# An antibody Fv against a bacterial Fe-S cluster protector protein

The binder covers a mostly helical face of a bacterial Fe-S cluster protector protein, along with a short loop and strand near its N-terminus. This surface mixes nonpolar side chains with charged ones.

Target sequence: MAEVTCARCEKVGPALDHLPMAGARGTLVRSRICVPCWELWVEESKLLINHHGIEVADPQQRKRLYPIMAEFLKLPEL

Starting heavy-chain and light-chain variable domains: VH: EVQLQQSGAELVKPGASVKLSCTASGFTSSYNEFHWVKQRPEQGLEWIGRINLSNRRTKYDPKFQGKATITADTSSNSAYLQLSSLTSEDTAVYYCSRNEGLLYLGYWGQGTLVTVSA VL: DIQMTQSPSSLSASLGGKVTITCKASQDISVSLAWYQHKPGKGPRLLIHYVFFPAPGIPSRFSGSGSGRDYSFSISNLEPEDIATYYCLQSRSLVTFGGGTKLEIK

Co-folded model of the target and the binder:
């Protein structure tokens, strides 16, 4: 099982076994983030999206989530 | 229910040290950072530093290097703030705070008053 | 080291009115900005996180906006319980509070 030293929690943990999203952002997440921290982002982003009615199908609204994801996961912005 | 319970008020003499505690309950995440914040009478909030509970790594505002020492006990879900070489400038209310998910410093303790008096 | 300049330091407004508070960062802080309410005898209360988003349980009359280095916070339909001191906070590099804004309602 592949492991990563997670950028968010700073623990060694299981790496994602496939790209969680398309493109360079997905590659960055897979290379830097452990499964538990990625799952936490997925859960927390659902709460944010649902409470504020964010239309994730709209590229402009989805784009607003990327800086928040980067800050939460302690990743550089792309 | 999520709570941060802080230790009681302290009356201490100049030159002494004091250790304050903050205990978390009701949090679901295993990874969290405890933060300490100072407020002098009639002054604003000042960030002191934080500790990562998972690896006990600390970060401090440079202003508090040498004054403050932050530690933690993972088994009791507690963080501690030790203040050394106390002076009247250290008289303040000290708050602990913690993230939960996307809520940056979303939870706060009730504050601990430290009074430094001869 | 990121400095946060919060304005005004105090203000007075009428019930039912609207107030706006600003914070300017010494460098770009992107979305790493939050707003807090602080009342004597209590811990601070998170109002807005990630610039725009009210925390759970916060009324929609509290709002935030901004980007880059310039951020604003507004309270509409002012109520007596809004008497408090308000702080911005940046978390991009260490943590820095703004100097605070003491709100009175007359």
């Amino acid at each position: 099982m592949a492991e990563v030293t997670c950028a968010r929690c700073e623990k060694v943990g299981p790496a994602l076994d496939h790209l969680p999203m398309a493109g360079a952002r997905g590659t960055l997440v897979r290379s830097r983030i452990c499964v538990p921290c990625w799952e936490l982002w997925v859960e927390e982003s659902k709460l944010l999206i649902n409470h504020h009615g964010i239309e994730v199908a709209d590229p402009q609204q989805r784009k607003r989530l990327y800086p928040i994801m980067a800050e939460f996961l302690k990743l550089p912005e792309l | 229910e999520v709570q941060l319970q802080q230790s009681g008020a302290e009356l201490v003499k100049p030159g002494a040290s004091v250790k304050l505690s903050c205990t978390a309950s009701g949090f679901t995440s295993s990874y969290n950072e405890f933060h300490w914040v100072k407020q002098r009478p009639e002054q604003g909030l000042e960030w002191i530093g934080r500790i990562n509970l998972s690896n006990r790594r600390t970060k401090y505002d440079p202003k508090f290097q040498g004054k403050a020492t932050i530690t933690a006990d993972t088994s009791s879900n507690s963080a501690y703030l030790q203040l050394s070489s106390l002076t009247s400038e250290d008289t303040a209310v000290y708050y602990c705070s913690r993230n939960e998910g996307l809520l940056y410093l979303g939870y706060w303790g009730q504050g601990t008053l430290v009074t430094v008096s001869a | 080291d990121i400095q946060m300049t919060q304005s005004p330091s105090s203000l007075s407004a009428s019930l039912g009115g609207k107030v706006t508070i600003t914070c300017k960062a010494s460098q770009d802080i992107s979305v790493s900005l939050a707003w807090y309410q602080h009342k004597p005898g209590k811990g601070p209360r998170l109002l807005i996180h990630y610039v725009f988003f009210p925390a759970p349980g916060i009324p929609s009359r509290f709002s935030g906006s901004g980007s880059g280095r310039d951020y604003s916070f507004s309270i509409s339909n002012l109520e007596p319980e809004d008497i408090a001191t308000y702080y911005c906070l940046q978390s991009r590099s260490l943590v820095t509070f703004g100097g605070g804004t003491k709100l009175e309602i007359k």

Numbering is sequential along each chain. All structures and binding effects here are computed and would need confirming by experiment. Each step is compared with the reference, the best design up to that point.

## Heavy-chain Y31F + L102P

When introduced into this binder, heavy-chain Y31F + L102P is predicted to impair binding severely. In the reference, Tyr31 in CDR-H1 lies against target Arg8 and Cys9 and hydrogen-bonds to the Arg8 backbone and Lys74. Leu102 in CDR-H3 rests on target Trp41, Glu44, Leu48 and Phe72. The variant has no reliable bound structure. Losing the hydroxyl or constraining the loop with proline could each be responsible.

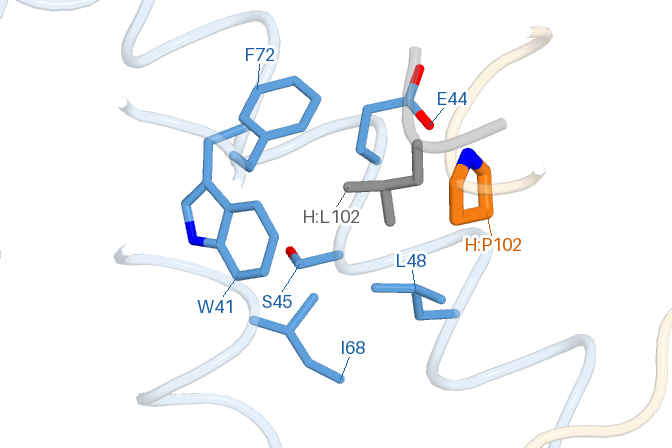
Heavy-chain L102P beside target Trp41, Glu44, Leu48 and Phe72, with the old side chain gray, the new one orange and target residues blue. These views use one predicted model apiece and draw its polar contacts as dashes; only those that persist from model to model count as bonds in the text.

## Heavy-chain N52K + N55S

With heavy-chain N52K + N55S in CDR-H2, predicted binding improves. Asn52 only grazes target Cys9 and Glu10, whereas the longer, positive Lys52 forms a salt bridge with Glu10 and hydrogen-bonds to the target's Arg8 backbone. Ser55 keeps the hydrogen bond Asn55 makes to Glu10 and also packs against it.

Heavy-chain Arg50 gains a salt bridge to target Glu10, and Leu102 a backbone hydrogen bond to target Glu44, while heavy-chain Glu33 loses its bridge to target Lys74. Fuller engagement of Glu10 may explain the gain. Both replacements enter the reference.

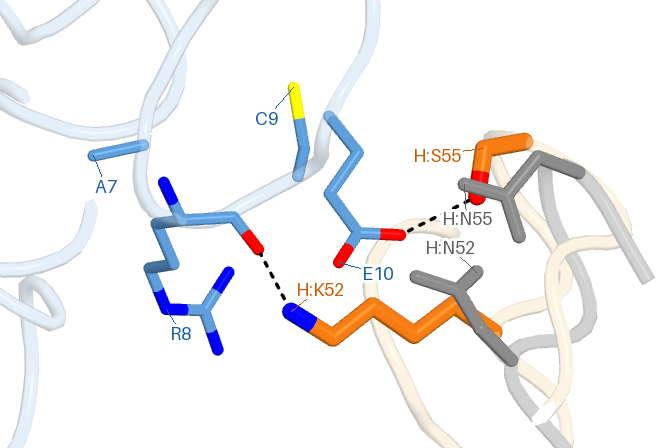
Heavy-chain N52K + N55S beside target Arg8, Cys9 and Glu10.

## Heavy-chain N99T + light-chain S32G

Taken as a pair, heavy-chain N99T + light-chain S32G appears to favor binding in the model. Position 99 in CDR-H3 has no lasting target contact with either residue. In CDR-L1, Ser32 hydrogen-bonds to target Glu71, which Gly32 hardly reaches. Heavy-chain Lys52 adds packing on target Cys9, but the contacts do not clearly explain the gain. Both replacements are kept.

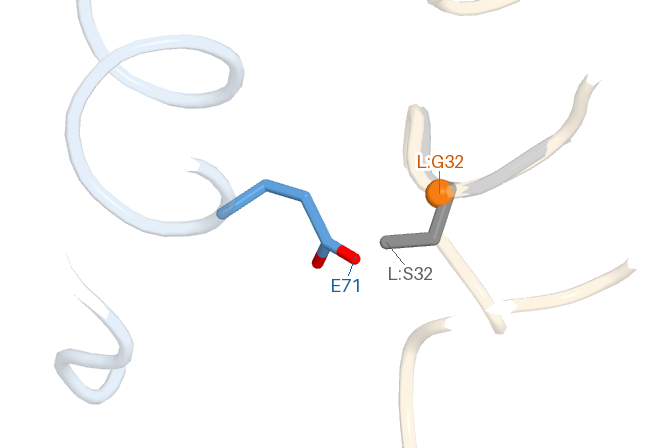
Light-chain S32G beside target Glu71.

## Light-chain R92I

Light-chain R92I in CDR-L3 renders the binder less sticky toward the target, as modelled. Arg92 forms a salt bridge with target Glu77, while uncharged Ile92 merely brushes target Glu71. Losing the charge pair is the likely cost, so Arg92 stays.

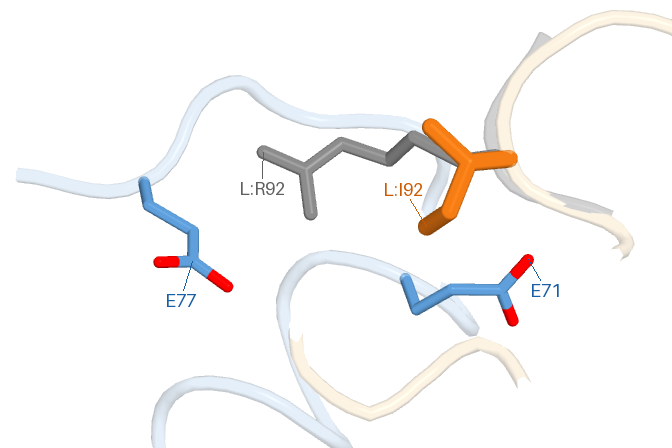
Light-chain R92I beside target Glu71 and Glu77.

## Heavy-chain L102F + light-chain F53W

Bearing heavy-chain L102F + light-chain F53W, the binder is predicted to bind much less strongly. Phe102 keeps the leucine's packing partners and adds target Ser45, but loses the backbone hydrogen bond to target Glu44. In CDR-L2, Trp53 retains target Leu48, His52 and Ile68 but gives up the contacts Phe53 makes with Ile54 and Arg64. Larger rings may fit this patch poorly. Neither is kept.

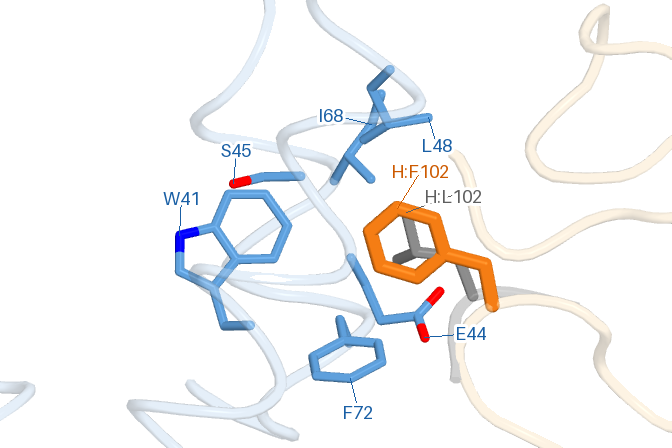
Heavy-chain L102F beside target Trp41, Glu44, Ser45, Leu48 and Phe72.

## Heavy-chain S54Y + light-chain S30D

If given heavy-chain S54Y + light-chain S30D, the binder is expected to bind far worse. Tyr54 in CDR-H2 still touches target Lys11 but lacks the serine's hydrogen bond to the target's Cys9 backbone. In CDR-L1, Ser30 hydrogen-bonds to target Glu77, whereas Asp30 sets a negative charge beside it. Repulsion plausibly contributes, and both serines stay.

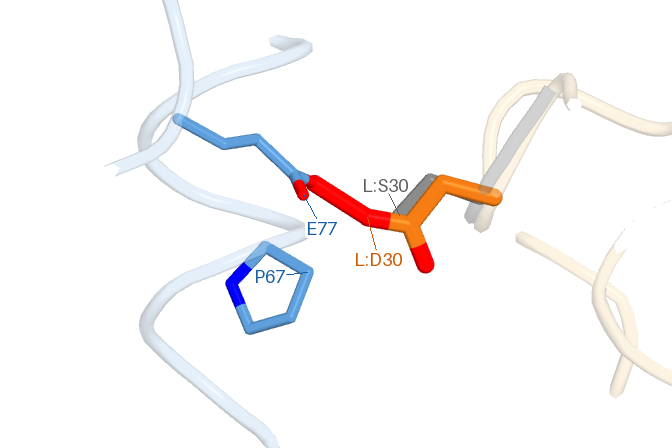
Light-chain S30D beside target Pro67 and Glu77.

## Heavy-chain N32M + L102G

When introduced into the reference, heavy-chain N32M + L102G has little effect on predicted binding. Asn32 in CDR-H1 only skims target Arg8, and Met32 makes no lasting contact. Gly102 surrenders nearly all the leucine's packing.

New contacts may compensate, including heavy-chain Tyr31 on target Leu40 and light-chain Tyr50 on target Leu48, although others around target Arg8 to Lys11 disappear. Leu102 thus seems dispensable in this pairing despite its broad contact. The reference is unchanged.

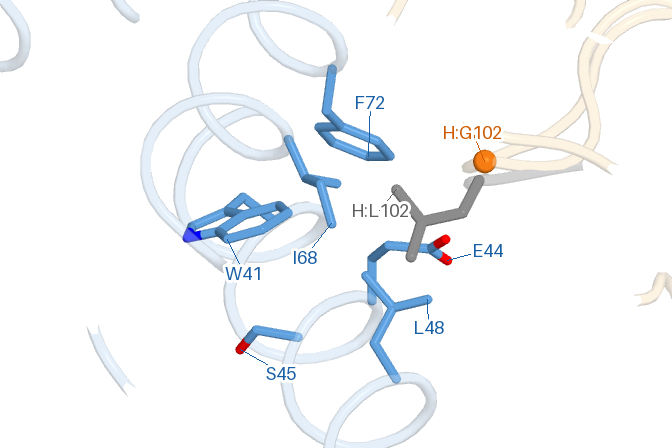
Heavy-chain L102G beside target Trp41, Glu44, Leu48 and Phe72.

## Heavy-chain F34E

With heavy-chain F34E in CDR-H1, computed binding improves. Neither residue holds a contact with the target, and heavy-chain Ser54 loses its hydrogen bond to target Cys9 and its packing on Lys11. The contacts do not explain the gain, which may come indirectly from loop shape. Glu34 joins the reference.

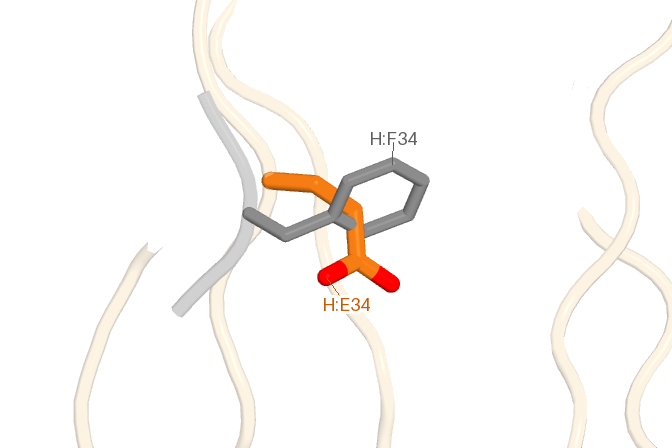
Heavy-chain F34E, with no target residue near enough to draw.

## Heavy-chain S54T + light-chain F53G

Taken together, heavy-chain S54T + light-chain F53G appears to disfavor binding strongly in the model. Ser54 now lies only loosely against target Cys9 and Lys11, while Phe53 covers target Leu48, His52 and Ile68. No dependable complex emerges for the variant. Removing the ring from that largely nonpolar patch is the likelier cause, though the pair cannot show this. Both are dropped.

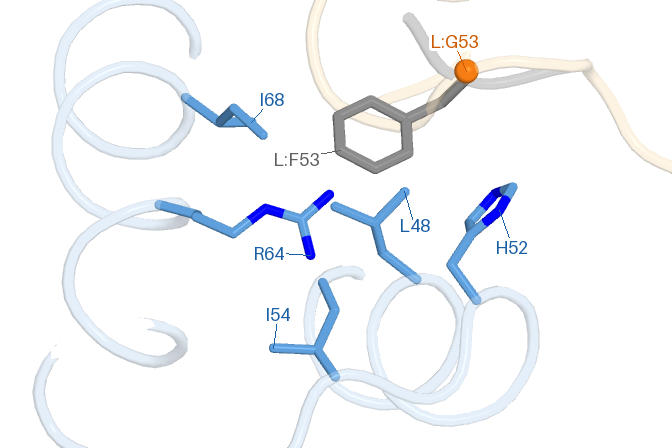
Light-chain F53G, with the variant laid onto the earlier design's pose, beside target Leu48, His52 and Ile68.

## Heavy-chain S55W + light-chain S30H

Heavy-chain S55W + light-chain S30H renders the binder far less sticky in the prediction. Ser55 hydrogen-bonds to the target's Cys9 backbone and touches Glu10 and Lys11, while bulky Trp55 keeps only Lys11. His30 contacts target Glu77 without the serine's hydrogen bond. The salt bridge from heavy-chain Arg50 to target Glu10 gives way to one from heavy-chain Arg57. Small hydroxyl side chains may suit these sites better, and both stay.

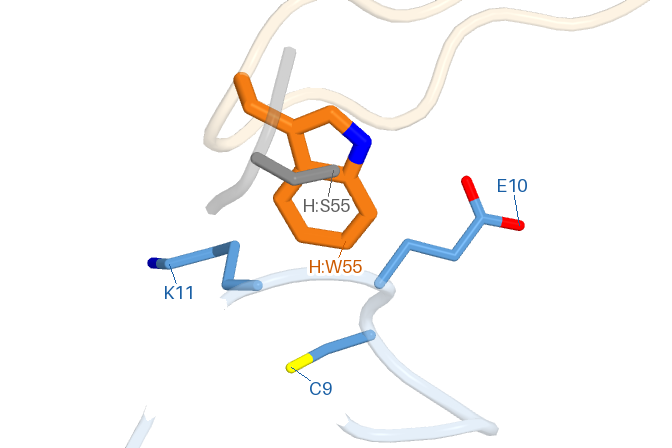
Heavy-chain S55W beside target Cys9, Glu10 and Lys11.

## Heavy-chain K52F

Bearing heavy-chain K52F, the binder has roughly unchanged predicted binding strength. Phe52 still packs on target Arg8 and Cys9 but loses the lysine's backbone bond to Arg8 and salt bridge to Glu10. Ring packing may offset these losses, suggesting that reach matters here and charge is optional. Lys52 remains in the reference.

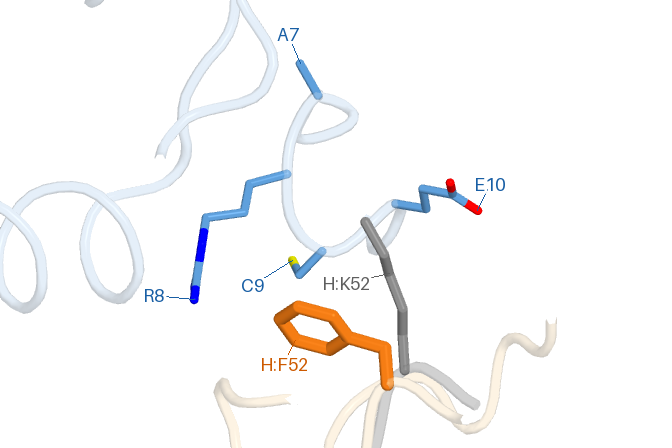
Heavy-chain K52F beside target Arg8, Cys9 and Glu10.

## Heavy-chain R57I + L105G

If given heavy-chain R57I + L105G, the binder is expected to bind worse. Ile57 in CDR-H2 touches target Glu10 just as Arg57 does, and position 105 in CDR-H3 has no stable target contact either way. The contacts leave the decline unexplained, though less positive charge near Glu10 or a looser loop could contribute. Neither is kept.

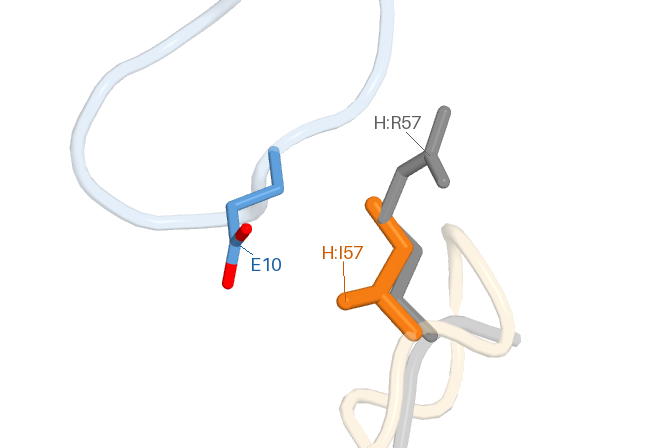
Heavy-chain R57I beside target Glu10.

## Light-chain S30V + F53I

When introduced into the reference, light-chain S30V + F53I impairs predicted binding. Val30 cannot make the serine's hydrogen bond to target Glu77 and only grazes it and Pro67. Ile53 keeps target Leu48 and His52 but, unlike the phenylalanine, misses Ile68. Either loss could matter, and the reference stands.

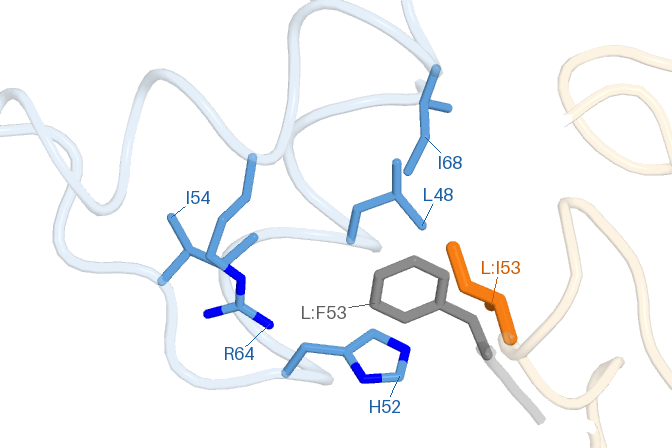
Light-chain F53I beside target Leu48, His52 and Ile68.

## Light-chain G32K

With light-chain G32K, predicted binding weakens sharply. Gly32 sits at the edge of target Glu71, which might seem a good partner for lysine, yet the variant yields no trustworthy bound arrangement. A site that takes serine or glycine may lack room for a long side chain. Gly32 stays.

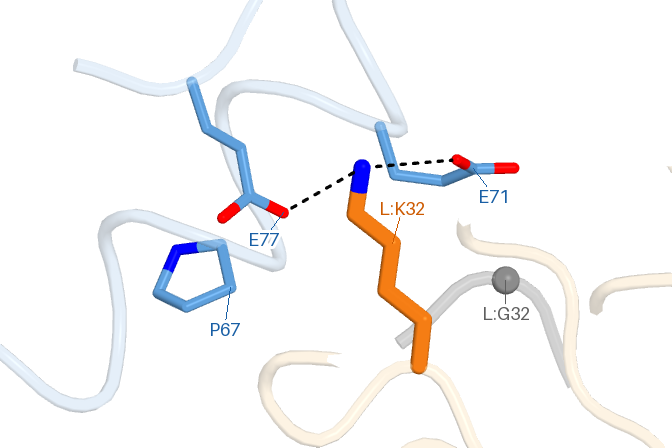
Light-chain G32K beside target Pro67, Glu71 and Glu77.

## Heavy-chain R57Y + light-chain Y50N

Taken together, heavy-chain R57Y + light-chain Y50N appears to disfavor binding in the model. Tyr57 preserves the contact with target Glu10 but not the positive charge. In CDR-L2, Tyr50 spans target Ile68 and Glu71, while the shorter Asn50 reaches only Ile68. New contacts elsewhere, such as heavy-chain Leu102 on target Ile68, apparently do not compensate. Neither replacement is retained.

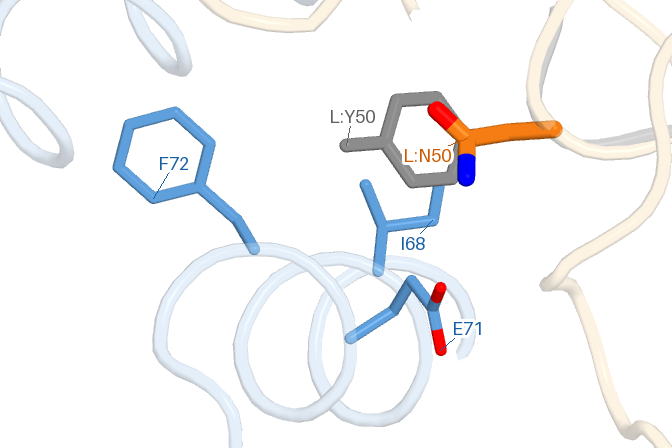
Light-chain Y50N beside target Ile68, Glu71 and Phe72.

## Heavy-chain N32K

Heavy-chain N32K renders the binder much less sticky, as computed. Asn32 now hydrogen-bonds to target Arg8, and Lys32 has no lasting target contact. Neighboring Tyr31 also loses its backbone hydrogen bond to Arg8 and its packing on target Cys37. Since neutral methionine is tolerated in an earlier pairing, positive charge near Arg8 may be the problem. Asn32 stays.

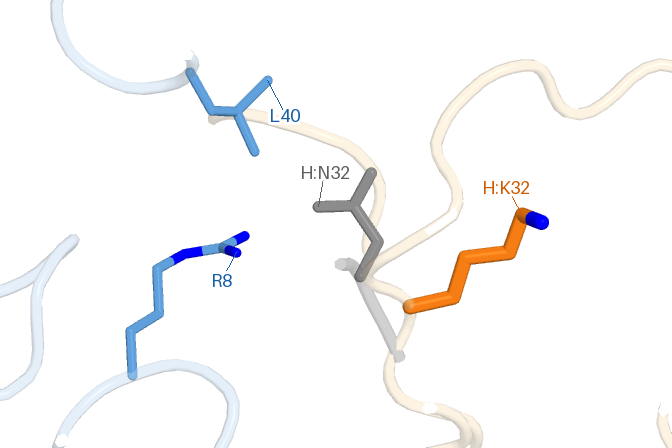
Heavy-chain N32K beside target Arg8 and Leu40.

## Heavy-chain Y31P

Bearing heavy-chain Y31P, the binder is predicted to bind far less strongly. Tyr31 packs on target Cys9, Pro36 and Cys37 and makes a backbone hydrogen bond with Arg8. Pro31 keeps none of this. Losing the aromatic ring and restricting the backbone probably unseat the loop, so Tyr31 stays.

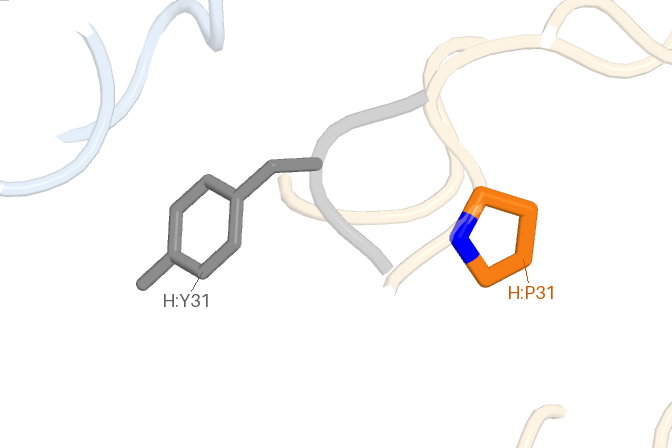
Heavy-chain Y31P, with the old binder laid onto the new pose and no target residue near enough to draw.

## The resulting design

The best design carries heavy-chain F34E + N52K + N55S + N99T and light-chain S32G. It is predicted to bind far better than the starting design, and its interface is modelled with confidence.

Final sequences: VH: EVQLQQSGAELVKPGASVKLSCTASGFTSSYNEEHWVKQRPEQGLEWIGRIKLSSRRTKYDPKFQGKATITADTSSNSAYLQLSSLTSEDTAVYYCSRTEGLLYLGYWGQGTLVTVSA VL: DIQMTQSPSSLSASLGGKVTITCKASQDISVGLAWYQHKPGKGPRLLIHYVFFPAPGIPSRFSGSGSGRDYSFSISNLEPEDIATYYCLQSRSLVTFGGGTKLEIK

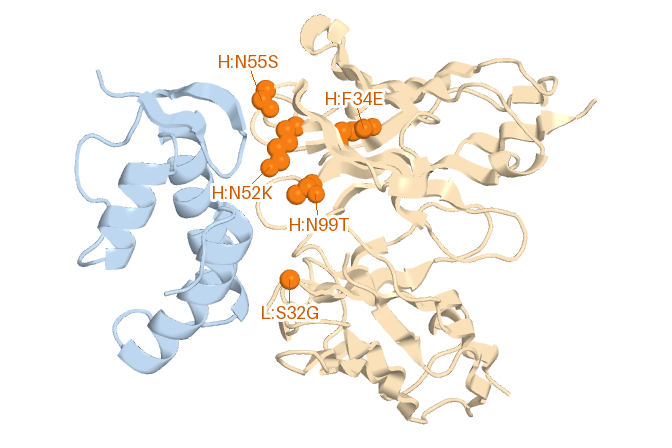
The whole final complex, with the target pale blue, the binder pale orange and side chains that differ from the start shown as orange spheres.

## What the predictions favor

Around target Arg8 to Lys11, the predictions favor tyrosine at heavy-chain 31, an uncharged residue at 32, and lysine or phenylalanine at 52. Heavy-chain Arg50, Ser55 and Arg57 surround target Glu10. Heavy-chain Glu34 is favored for reasons the contacts do not reveal.

On the helices, light-chain Tyr50 and Phe53 supply aromatic packing around target Ile68, although their replacements are only tested in pairs. Heavy-chain Leu102 covers target Trp41, Leu48 and Phe72 but can yield to glycine in one pairing. Near target Glu71 and Glu77, the predictions favor a very small residue at light-chain 32, arginine at 92 and, less certainly, serine at 30.

The clearest things to avoid are proline at heavy-chain 31, lysine at position 32 of either chain, and isoleucine in place of light-chain Arg92. Paired replacements also caution against acid at light-chain 30, large rings at heavy-chain 54 or 55, proline or phenylalanine at heavy-chain 102, and replacing heavy-chain Arg57 or light-chain Phe53.